# Designing a nanobody against the BURP domain of RD22

This site on the BURP domain of Arabidopsis thaliana RD22 mixes charged helical surfaces, exposed hydrophobic side chains and a cluster of histidines. A binder has to cover nonpolar surface while finding partners for the polar groups it shields from water.

Target sequence: FFLEKDLVRGKEMNVRFNAEDGYGGKTAFLPRGEAETVPFGSEKFSETLKRFSVEAGSEEAEMMKKTIEECEARKVSGEEKYCATSLESMVDFSVSKLGKYHVRAVSTEVAKKNAPMQKYKIAAAGVKKLSDDKSVVCHKQKYPFAVFYCHKAMMTTVYAVPLEGENGMRAKAVAVCHKNTSAWNPNHLAFKVLKVKPGTVPVCHFLPETHVVWFSY

Starting nanobody (VHH): QVQLVESGGGMVQPGGSLRLSCAASGFTFSDDAMSWVRRAPGKGPEWVSVINEDGSQTSYADSVEGRFTISRDNAKNTLYLQMNSLKPEDTALYYCARLVFITESHFKTYWGQGTQVTVSS

Co-folded model of the target and the binder:
Amino acid sequence: FFLEKDLVRGKEMNVRFNAEDGYGGKTAFLPRGEAETVPFGSEKFSETLKRFSVEAGSEEAEMMKKTIEECEARKVSGEEKYCATSLESMVDFSVSKLGKYHVRAVSTEVAKKNAPMQKYKIAAAGVKKLSDDKSVVCHKQKYPFAVFYCHKAMMTTVYAVPLEGENGMRAKAVAVCHKNTSAWNPNHLAFKVLKVKPGTVPVCHFLPETHVVWFSY
Amino acid sequence: QVQLVESGGGMVQPGGSLRLSCAASGFTFSDDAMSWVRRAPGKGPEWVSVINEDGSQTSYADSVEGRFTISRDNAKNTLYLQMNSLKPEDTALYYCARLVFITESHFKTYWGQGTQVTVSS
């Protein structure tokens, strides 16, 4: 987490872009037709484990169970969420929440996988604002195929942040800045680490490589 | 099965040191932020320290800043709290806490059983 005021040319930040988690970073979407035939839910969990050859009680099974549970959990009042199990359904959700015809997706791009924790500097090209109001943020989940927890975010600014690291490392990072954190849990890690209170200043984070932000242009 | 098991508590004199450990199992430890929380006798829970998934960001309560150091070893699935310059007011049951983020604004907390730390003359 970092402050929006720190998104300036030449600013140094210590960042680790982790492209690997052993599973979720490399899964692909199923084709829509196939995705429609694969059950997604707690009712069919045992059947799903068998289909993907996952042993009950394993760490892998616990990650899948967690993903299903979060997707089935009741939304918080006013939250607009959807777990996309296909690319087409992700696009449909994003279009429905942002507007028709003019949506764009971005993800963080890192030149080399498994880049270590290192110091990056915001490159001379500077930060580019991509969106200034609302977005759909899609968080890739731990599952045997690509599943994304998507939610509509209001009062967000999306930035493209060119980063120059050590040893010729480069990243085209996506930063999401939340302008209104007043409804966030006051015990949130960001407030502790940044030493700020909810609803006082924008709170930003870099998007992991496997996550996607949709916005209208 | 998900488990958080604290250890390393005990009795120590004021000014002494202890190192708490929390052994994690049944989940991908490196995916989750971790925290230490303590409960003194007759008091509610008090946040002590927090560390993010890769250890790059840490924070401490003012009462322990400069004396306590949170760290993690993701290869060993273990969270640590190095406690130096211990004071009688540090006497508490210390809990390991797992922070599971669903979105940037939403997380769940899972608790260990706790380990007792007693600082007395």
């Amino acid at each position: 987490f970092f402050l929006e005021k720190d998104l300036v040319r030449g600013k140094e930040m210590n960042v680790r872009f982790n492209a690997e988690d052993g599973y979720g970073g490399k899964t692909a979407f199923l084709p829509r037709g196939e995705a429609e035939t694969v059950p997604f839910g707690s009712e069919k969990f045992s059947e799903t484990l068998k289909r993907f050859s996952v042993e009950a009680g394993s760490e892998e099974a616990e990650m899948m169970k967690k993903t299903i549970e979060e997707c089935e959990a009741r939304k918080v009042s006013g939250e607009e969420k959807y777990c996309a199990t296909s690319l087409e359904s992700m696009v449909d959700f994003s279009v429905s929440k942002l507007g028709k015809y003019h949506v764009r997706a971005v993800s963080t791009e890192v030149a080399k996988k498994n880049a270590p924790m290192q110091k990056y500097k915001i490159a001379a090209a500077g930060v580019k604002k991509l969106s200034d109001d609302k977005s759909v943020v899609c968080h890739k989940q731990k599952y045997p195929f690509a599943v994304f927890y998507c939610h509509k975010a209001m009062m967000t600014t999306v930035y493209a942040v060119p980063l120059e690291g050590e040893n010729g490392m480069r990243a085209k990072a996506v930063a999401v800045c939340h302008k209104n954190t007043s409804a966030w849990n006051p015990n949130h890690l960001a407030f502790k680490v940044l030493k700020v209170k909810p609803g006082t200043v924008p709170v930003c984070h870099f998007l992991p490589e496997t996550h996607v932000v949709w916005f209208s242009y | 099965q998900v488990q958080l098991v604290e250890s390393g508590g005990g009795m120590v004199q004021p000014g002494g040191s202890l190192r708490l450990s929390c052994a994690a199992s049944g989940f991908t430890f490196s995916d989750d932020a971790m925290s230490w929380v303590r409960r003194a006798p007759g008091k509610g829970p008090e946040w002590v320290s927090v560390i993010n998934e890769d250890g790059s960001q840490t924070s401490y309560a003012d009462s322990v800043e400069g004396r306590f150091t949170i760290s993690r070893d993701n290869a060993k699935n273990t969270l640590y709290l190095q406690m130096n310059s211990l004071k009688p007011e540090d006497t508490a049951l210390y809990y390991c806490a797992r922070l599971v983020f669903i979105t940037e604004s939403h997380f769940k907390t899972y608790w260990g059983q706790g380990t007792q730390v007693t600082v007395s003359s």

All structures and binding effects here are predicted by computation, and none is measured in the laboratory. Numbering is sequential along each chain and follows no antibody scheme. Each candidate is compared with its parent, the best design so far.

1. T28I replaces a CDR1 threonine that hydrogen-bonds to target Glu59 through both backbone and side chain. The binder with T28I is predicted to underperform the parent. Ile28 rests against target Met63 and Lys142, while binder Ile102 loses its packing on target Glu70 and Tyr149. The new contacts apparently do not repay the combined losses, and the parent stays.

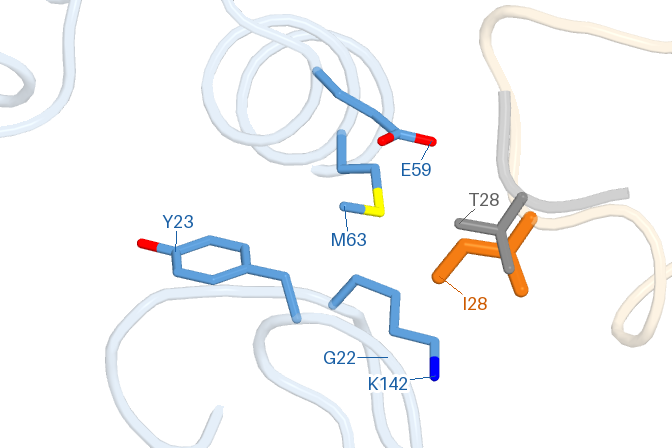
T28I near target Glu59, Met63 and Lys142, with the old side chain gray, the new one orange and target residues blue. Dashes in these pictures mark polar contacts in a single prediction; the discussion ignores those that don't recur across predictions.

2. I102R puts a positive charge in CDR3, where isoleucine lies against target Glu70 and Tyr149. The variant is expected to engage the target about as strongly as the parent, which stays. Arg102 forms salt bridges with target Glu70 and Glu79, but it approaches target Lys81, and binder Lys108 loses its own bridge to Glu70. The electrostatic gains and costs probably cancel.

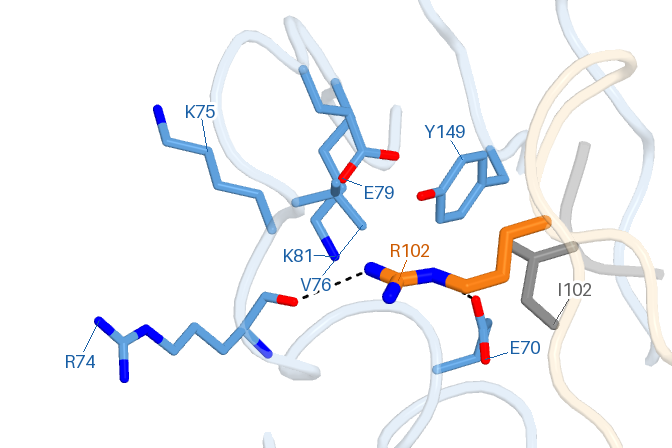
I102R among target Glu70, Glu79, Lys81 and Tyr149.

3. T28Q gives a longer polar side chain to the position that bonds to target Glu59. In predicted standing, it roughly matches the parent and is not kept. Gln28 makes no lasting target contact, so the Glu59 hydrogen bonds seem dispensable, and their loss alone is unlikely to explain candidate 1.

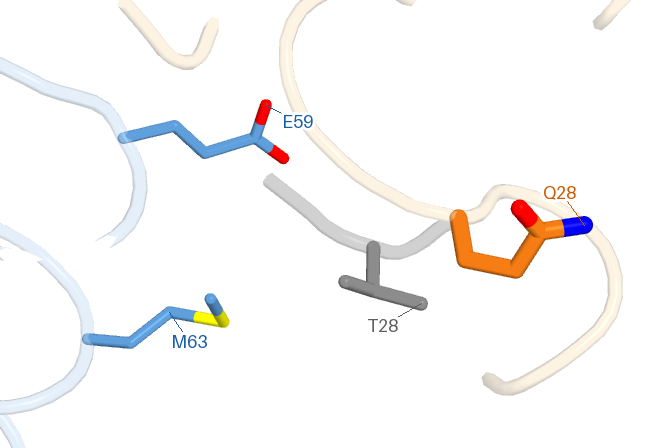
T28Q beside target Glu59 and Met63.

4. T28I/E53W again replaces the threonine bonded to target Glu59, together with a CDR2 glutamate that has no stable partner on the target. The variant shows improved predicted binding and becomes the parent. Ile28 lies against target Glu59 and Met63, while Trp53 only grazes target Leu189. Since T28I alone is unfavorable, E53W appears to make the difference in this pairing, although its sparse contacts do not show how.

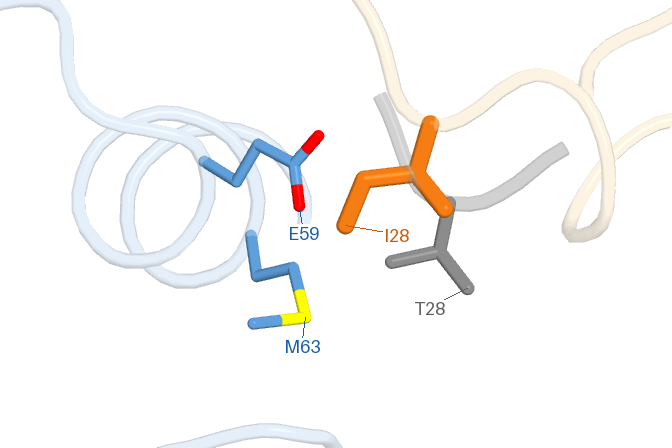
T28I, from the T28I/E53W pair, beside target Glu59 and Met63.

5. D32W removes a CDR1 aspartate that forms a salt bridge with target Lys66. This substitution greatly weakens modelled binding and is dropped. Trp32 merely brushes target Lys142, and binder Ile28 leaves target Met63. The likely cost is trading a charge pair for a large ring with little to rest on.

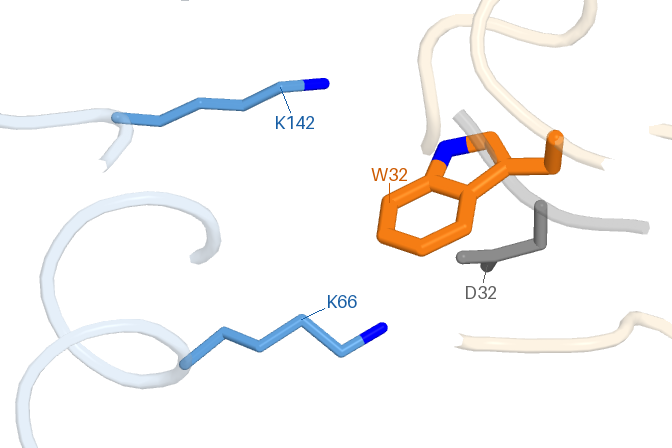
D32W with target Lys66 and Lys142.

6. E104N shortens and neutralizes a CDR3 glutamate that hydrogen-bonds to target His139 and His151. The binder with E104N is predicted to be about level with the parent, which stays. Asn104 bonds to target His178 and His205 instead and keeps the backbone bond to target His188. The histidine cluster seems to offer alternative partners, so a negative charge may be unnecessary here.

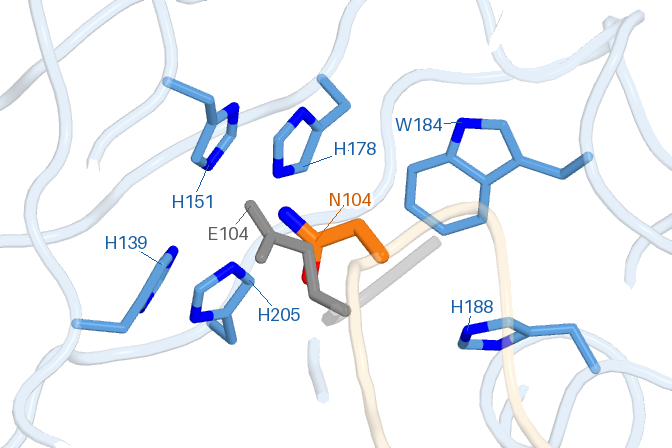
E104N among target His139, His151, His178, His188 and His205.

7. Q57L replaces a CDR2 glutamine that hydrogen-bonds to the backbone of target Phe1 and leans on target Val193. The variant is expected to engage the target less strongly than the parent and is set aside. Leu57 still reaches Val193, but a hydrocarbon side chain cannot make the hydrogen bond, which probably accounts for the decline.

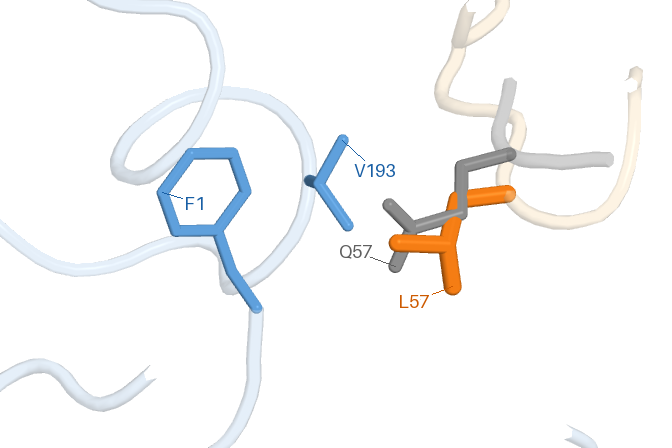
Q57L with target Phe1 and Val193.

8. S59V changes a CDR2 serine that sits against target Lys192 and Val193 and hydrogen-bonds to the Lys192 backbone. Its computed standing is far below the parent, which remains. Val59 touches both residues but lacks the hydroxyl, and binder Gln57 loses its hold on target Phe1 and Val193. The branched side chain may thus cost its neighbor's hydrogen bond as well as its own.

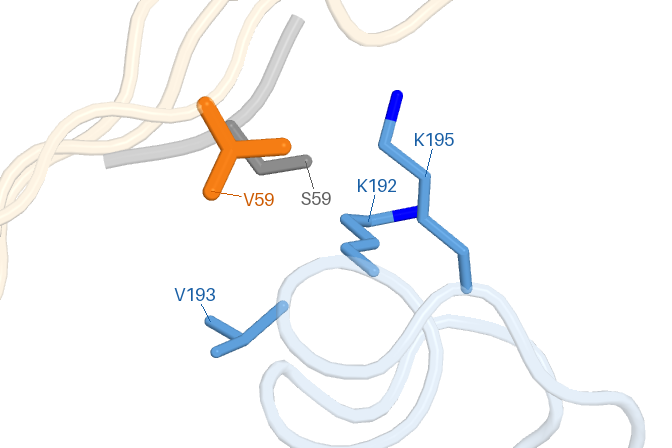
S59V beside target Lys192, Val193 and Lys195.

9. Q57W puts an indole ring in place of the glutamine that contacts target Phe1 and Val193. The variant shows sharply reduced predicted binding and is discarded. Trp57 cannot be placed reliably, so no contacts explain the result. Added bulk and the missing amide are plausible causes.

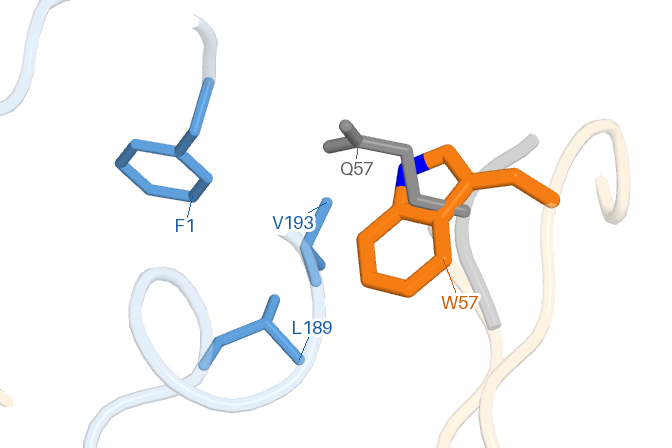
Q57W with target Phe1, Leu189 and Val193.

10. S56I/T58V makes CDR2 more hydrophobic, where Ser56 rests on target Met117 and Thr58 scarcely reaches target Val193. The pair leaves modelled binding essentially as it is and is not carried forward. Ile56 moves to target Asn14, and Val58 stays peripheral. New polar contacts with target Arg16 may offset the lost salt bridge between binder Glu65 and target Lys195.

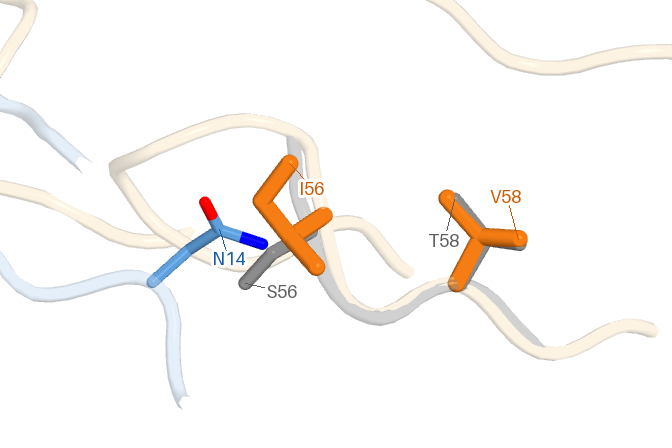
S56I/T58V near target Asn14, with the old binder laid onto the new pose.

11. N52T alters a CDR2 asparagine that only skims target Leu189. The binder with N52T is predicted to outbind the parent slightly and takes its place. Thr52 now packs against Leu189, with no contact changes elsewhere. Its methyl group plausibly suits the leucine better than an amide does.

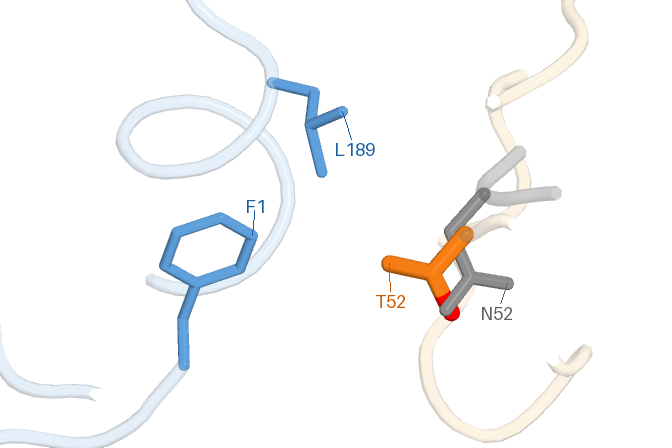
N52T beside target Phe1 and Leu189.

12. F107E substitutes an acid for a CDR3 ring lying across target Asn185, Asn187 and His188. The variant is expected to engage the target about as strongly as the parent, which stays. Glu107 keeps only the His188 contact, and CDR2 loses some packing. The ring seems to contribute little, unless new contacts by binder Ile28 compensate.

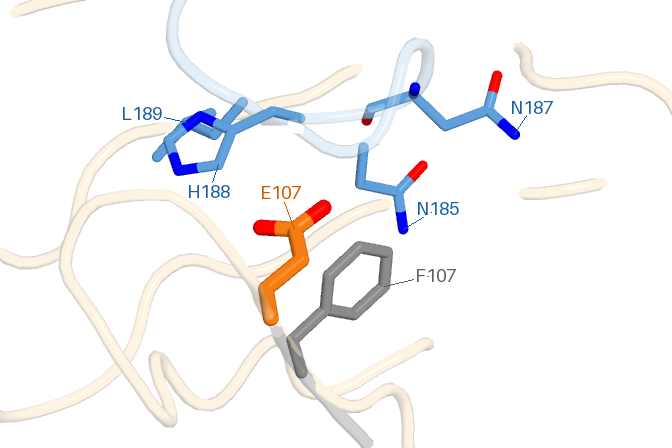
F107E with target Asn185, Asn187 and His188.

13. G26A/D31Q changes two CDR1 residues: Gly26, at the fringe of target Ser58, Glu59 and Glu62, and Asp31, salt-bridged to target Lys142. In predicted standing the pair is about equal to the parent and is not adopted. Ala26 remains marginal, while Gln31 hydrogen-bonds to Lys142. A neutral acceptor may be an adequate partner for this lysine, though neither substitution is tested alone.

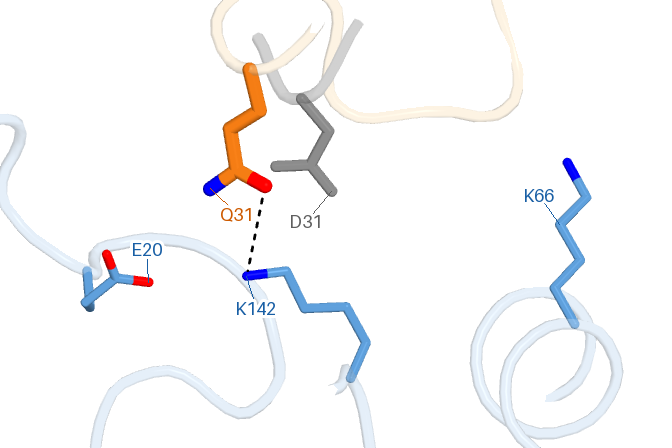
D31Q with target Glu20, Lys66 and Lys142.

14. R98H replaces the CDR3 arginine that forms a salt bridge with target Glu62. The variant shows reduced predicted binding, so the parent stays. His98 finds no steady partner, the binder shifts, and its Trp53 and Gln57 stop packing against target Phe1. Shorter and mostly neutral, histidine probably cannot sustain a charge pair that helps orient the binder.

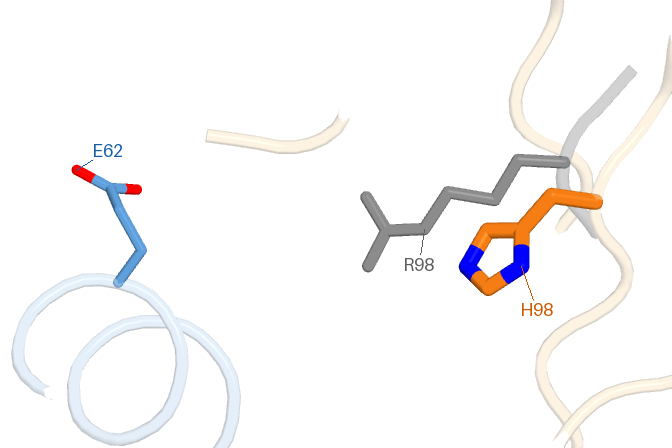
R98H with target Glu62.

15. Q57V puts a short, branched side chain where glutamine touches target Phe1 and Val193 and bonds to the Phe1 backbone. The substitution weakens modelled binding and is dropped. Val57 retains only Val193. All three hydrophobic replacements now fall short, which suggests that this position depends on the reach and hydrogen bonding of glutamine.

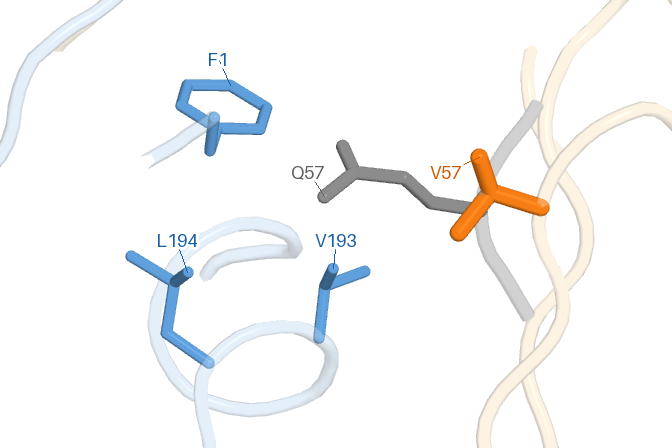
Q57V beside target Phe1, Val193 and Leu194.

16. A33P changes a CDR1 alanine in glancing contact with target Leu189. The binder with A33P is predicted to outbind the parent and becomes the new one. Pro33 settles against Leu189 without disturbing other contacts. Its compact ring likely covers more of the leucine, and it may also stiffen the loop in a useful shape.

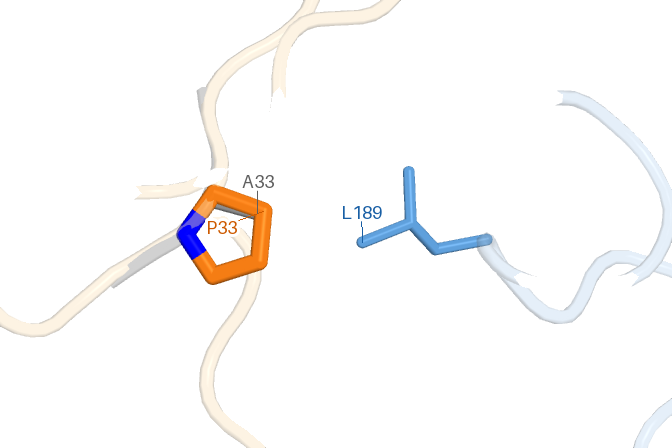
A33P beside target Leu189.

17. V50Y/R98K enlarges a CDR2 valine resting on target Leu189 and shortens the arginine paired with target Glu62. Its computed standing is far below the parent, and neither substitution is kept. Tyr50 still meets Leu189, but Lys98 holds no stable contact despite its charge. The binder shifts, losing contacts with target Gly57, Glu62 and Met63. Crowding by tyrosine, the missing salt bridge or both could be responsible.

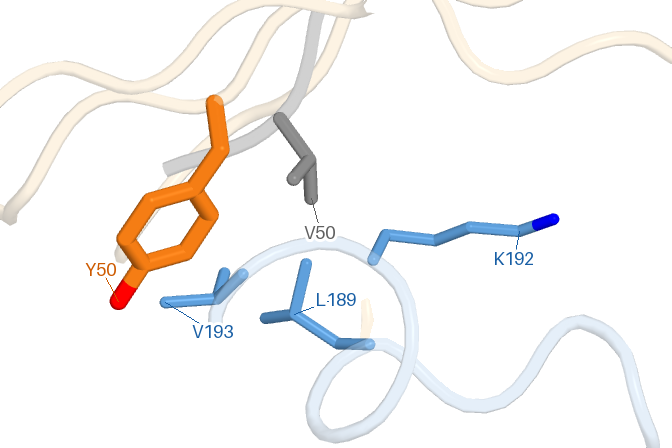
V50Y near target Leu189, Lys192 and Val193.

18. I102L moves the branch point of a CDR3 side chain that now rests on target Ala73. The variant shows essentially unchanged predicted binding, and the parent stays. Leu102 only brushes target Glu69, Glu70 and Ala73. As with I102R, the position appears tolerant.

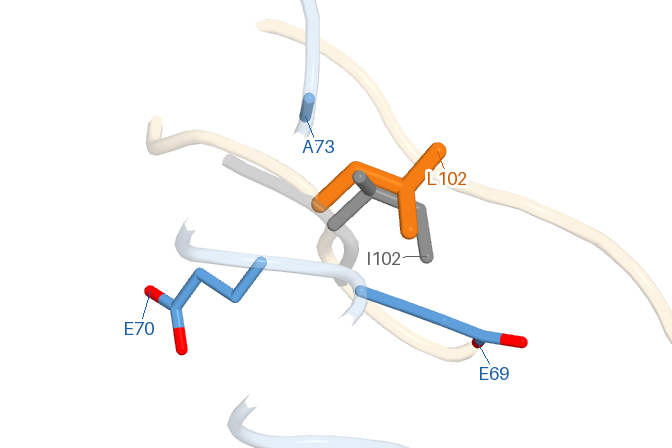
I102L with target Glu69, Glu70 and Ala73.

The best design is candidate 16, which carries T28I/A33P/N52T/E53W. It is predicted to bind far better than the start, with moderate confidence in the modelled interface.

Final sequence: QVQLVESGGGMVQPGGSLRLSCAASGFIFSDDPMSWVRRAPGKGPEWVSVITWDGSQTSYADSVEGRFTISRDNAKNTLYLQMNSLKPEDTALYYCARLVFITESHFKTYWGQGTQVTVSS

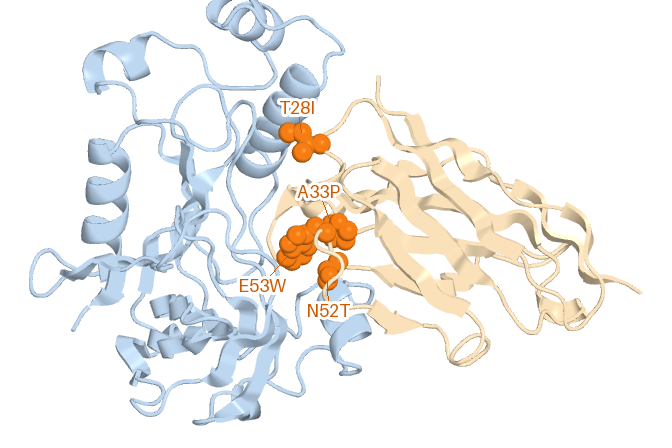
The final complex, with the target pale blue, the binder pale orange and the side chains that differ from the start as orange spheres.

The predictions favor compact packing around target Leu189, where binder Pro33 and Thr52 join Val50 and Phe101. They also favor binder Trp53, which finally rests on target Phe1, in combination with Ile28 on target Met63.

Around this packing, they favor keeping specific polar links. Binder Gln57 and Ser59 supply an amide and a small hydroxyl to the target backbone at Phe1 and Lys192. Binder Asp32 offers an acid to target Lys66, and Arg98 a long basic side chain to target Glu62. Binder position 104 meets the histidines with either glutamate or asparagine, while 102 and 107 tolerate the substitutions tried. The changes to avoid, by these predictions, are hydrophobic residues at 32, 57 or 59 and replacements at 98 that lose the salt bridge.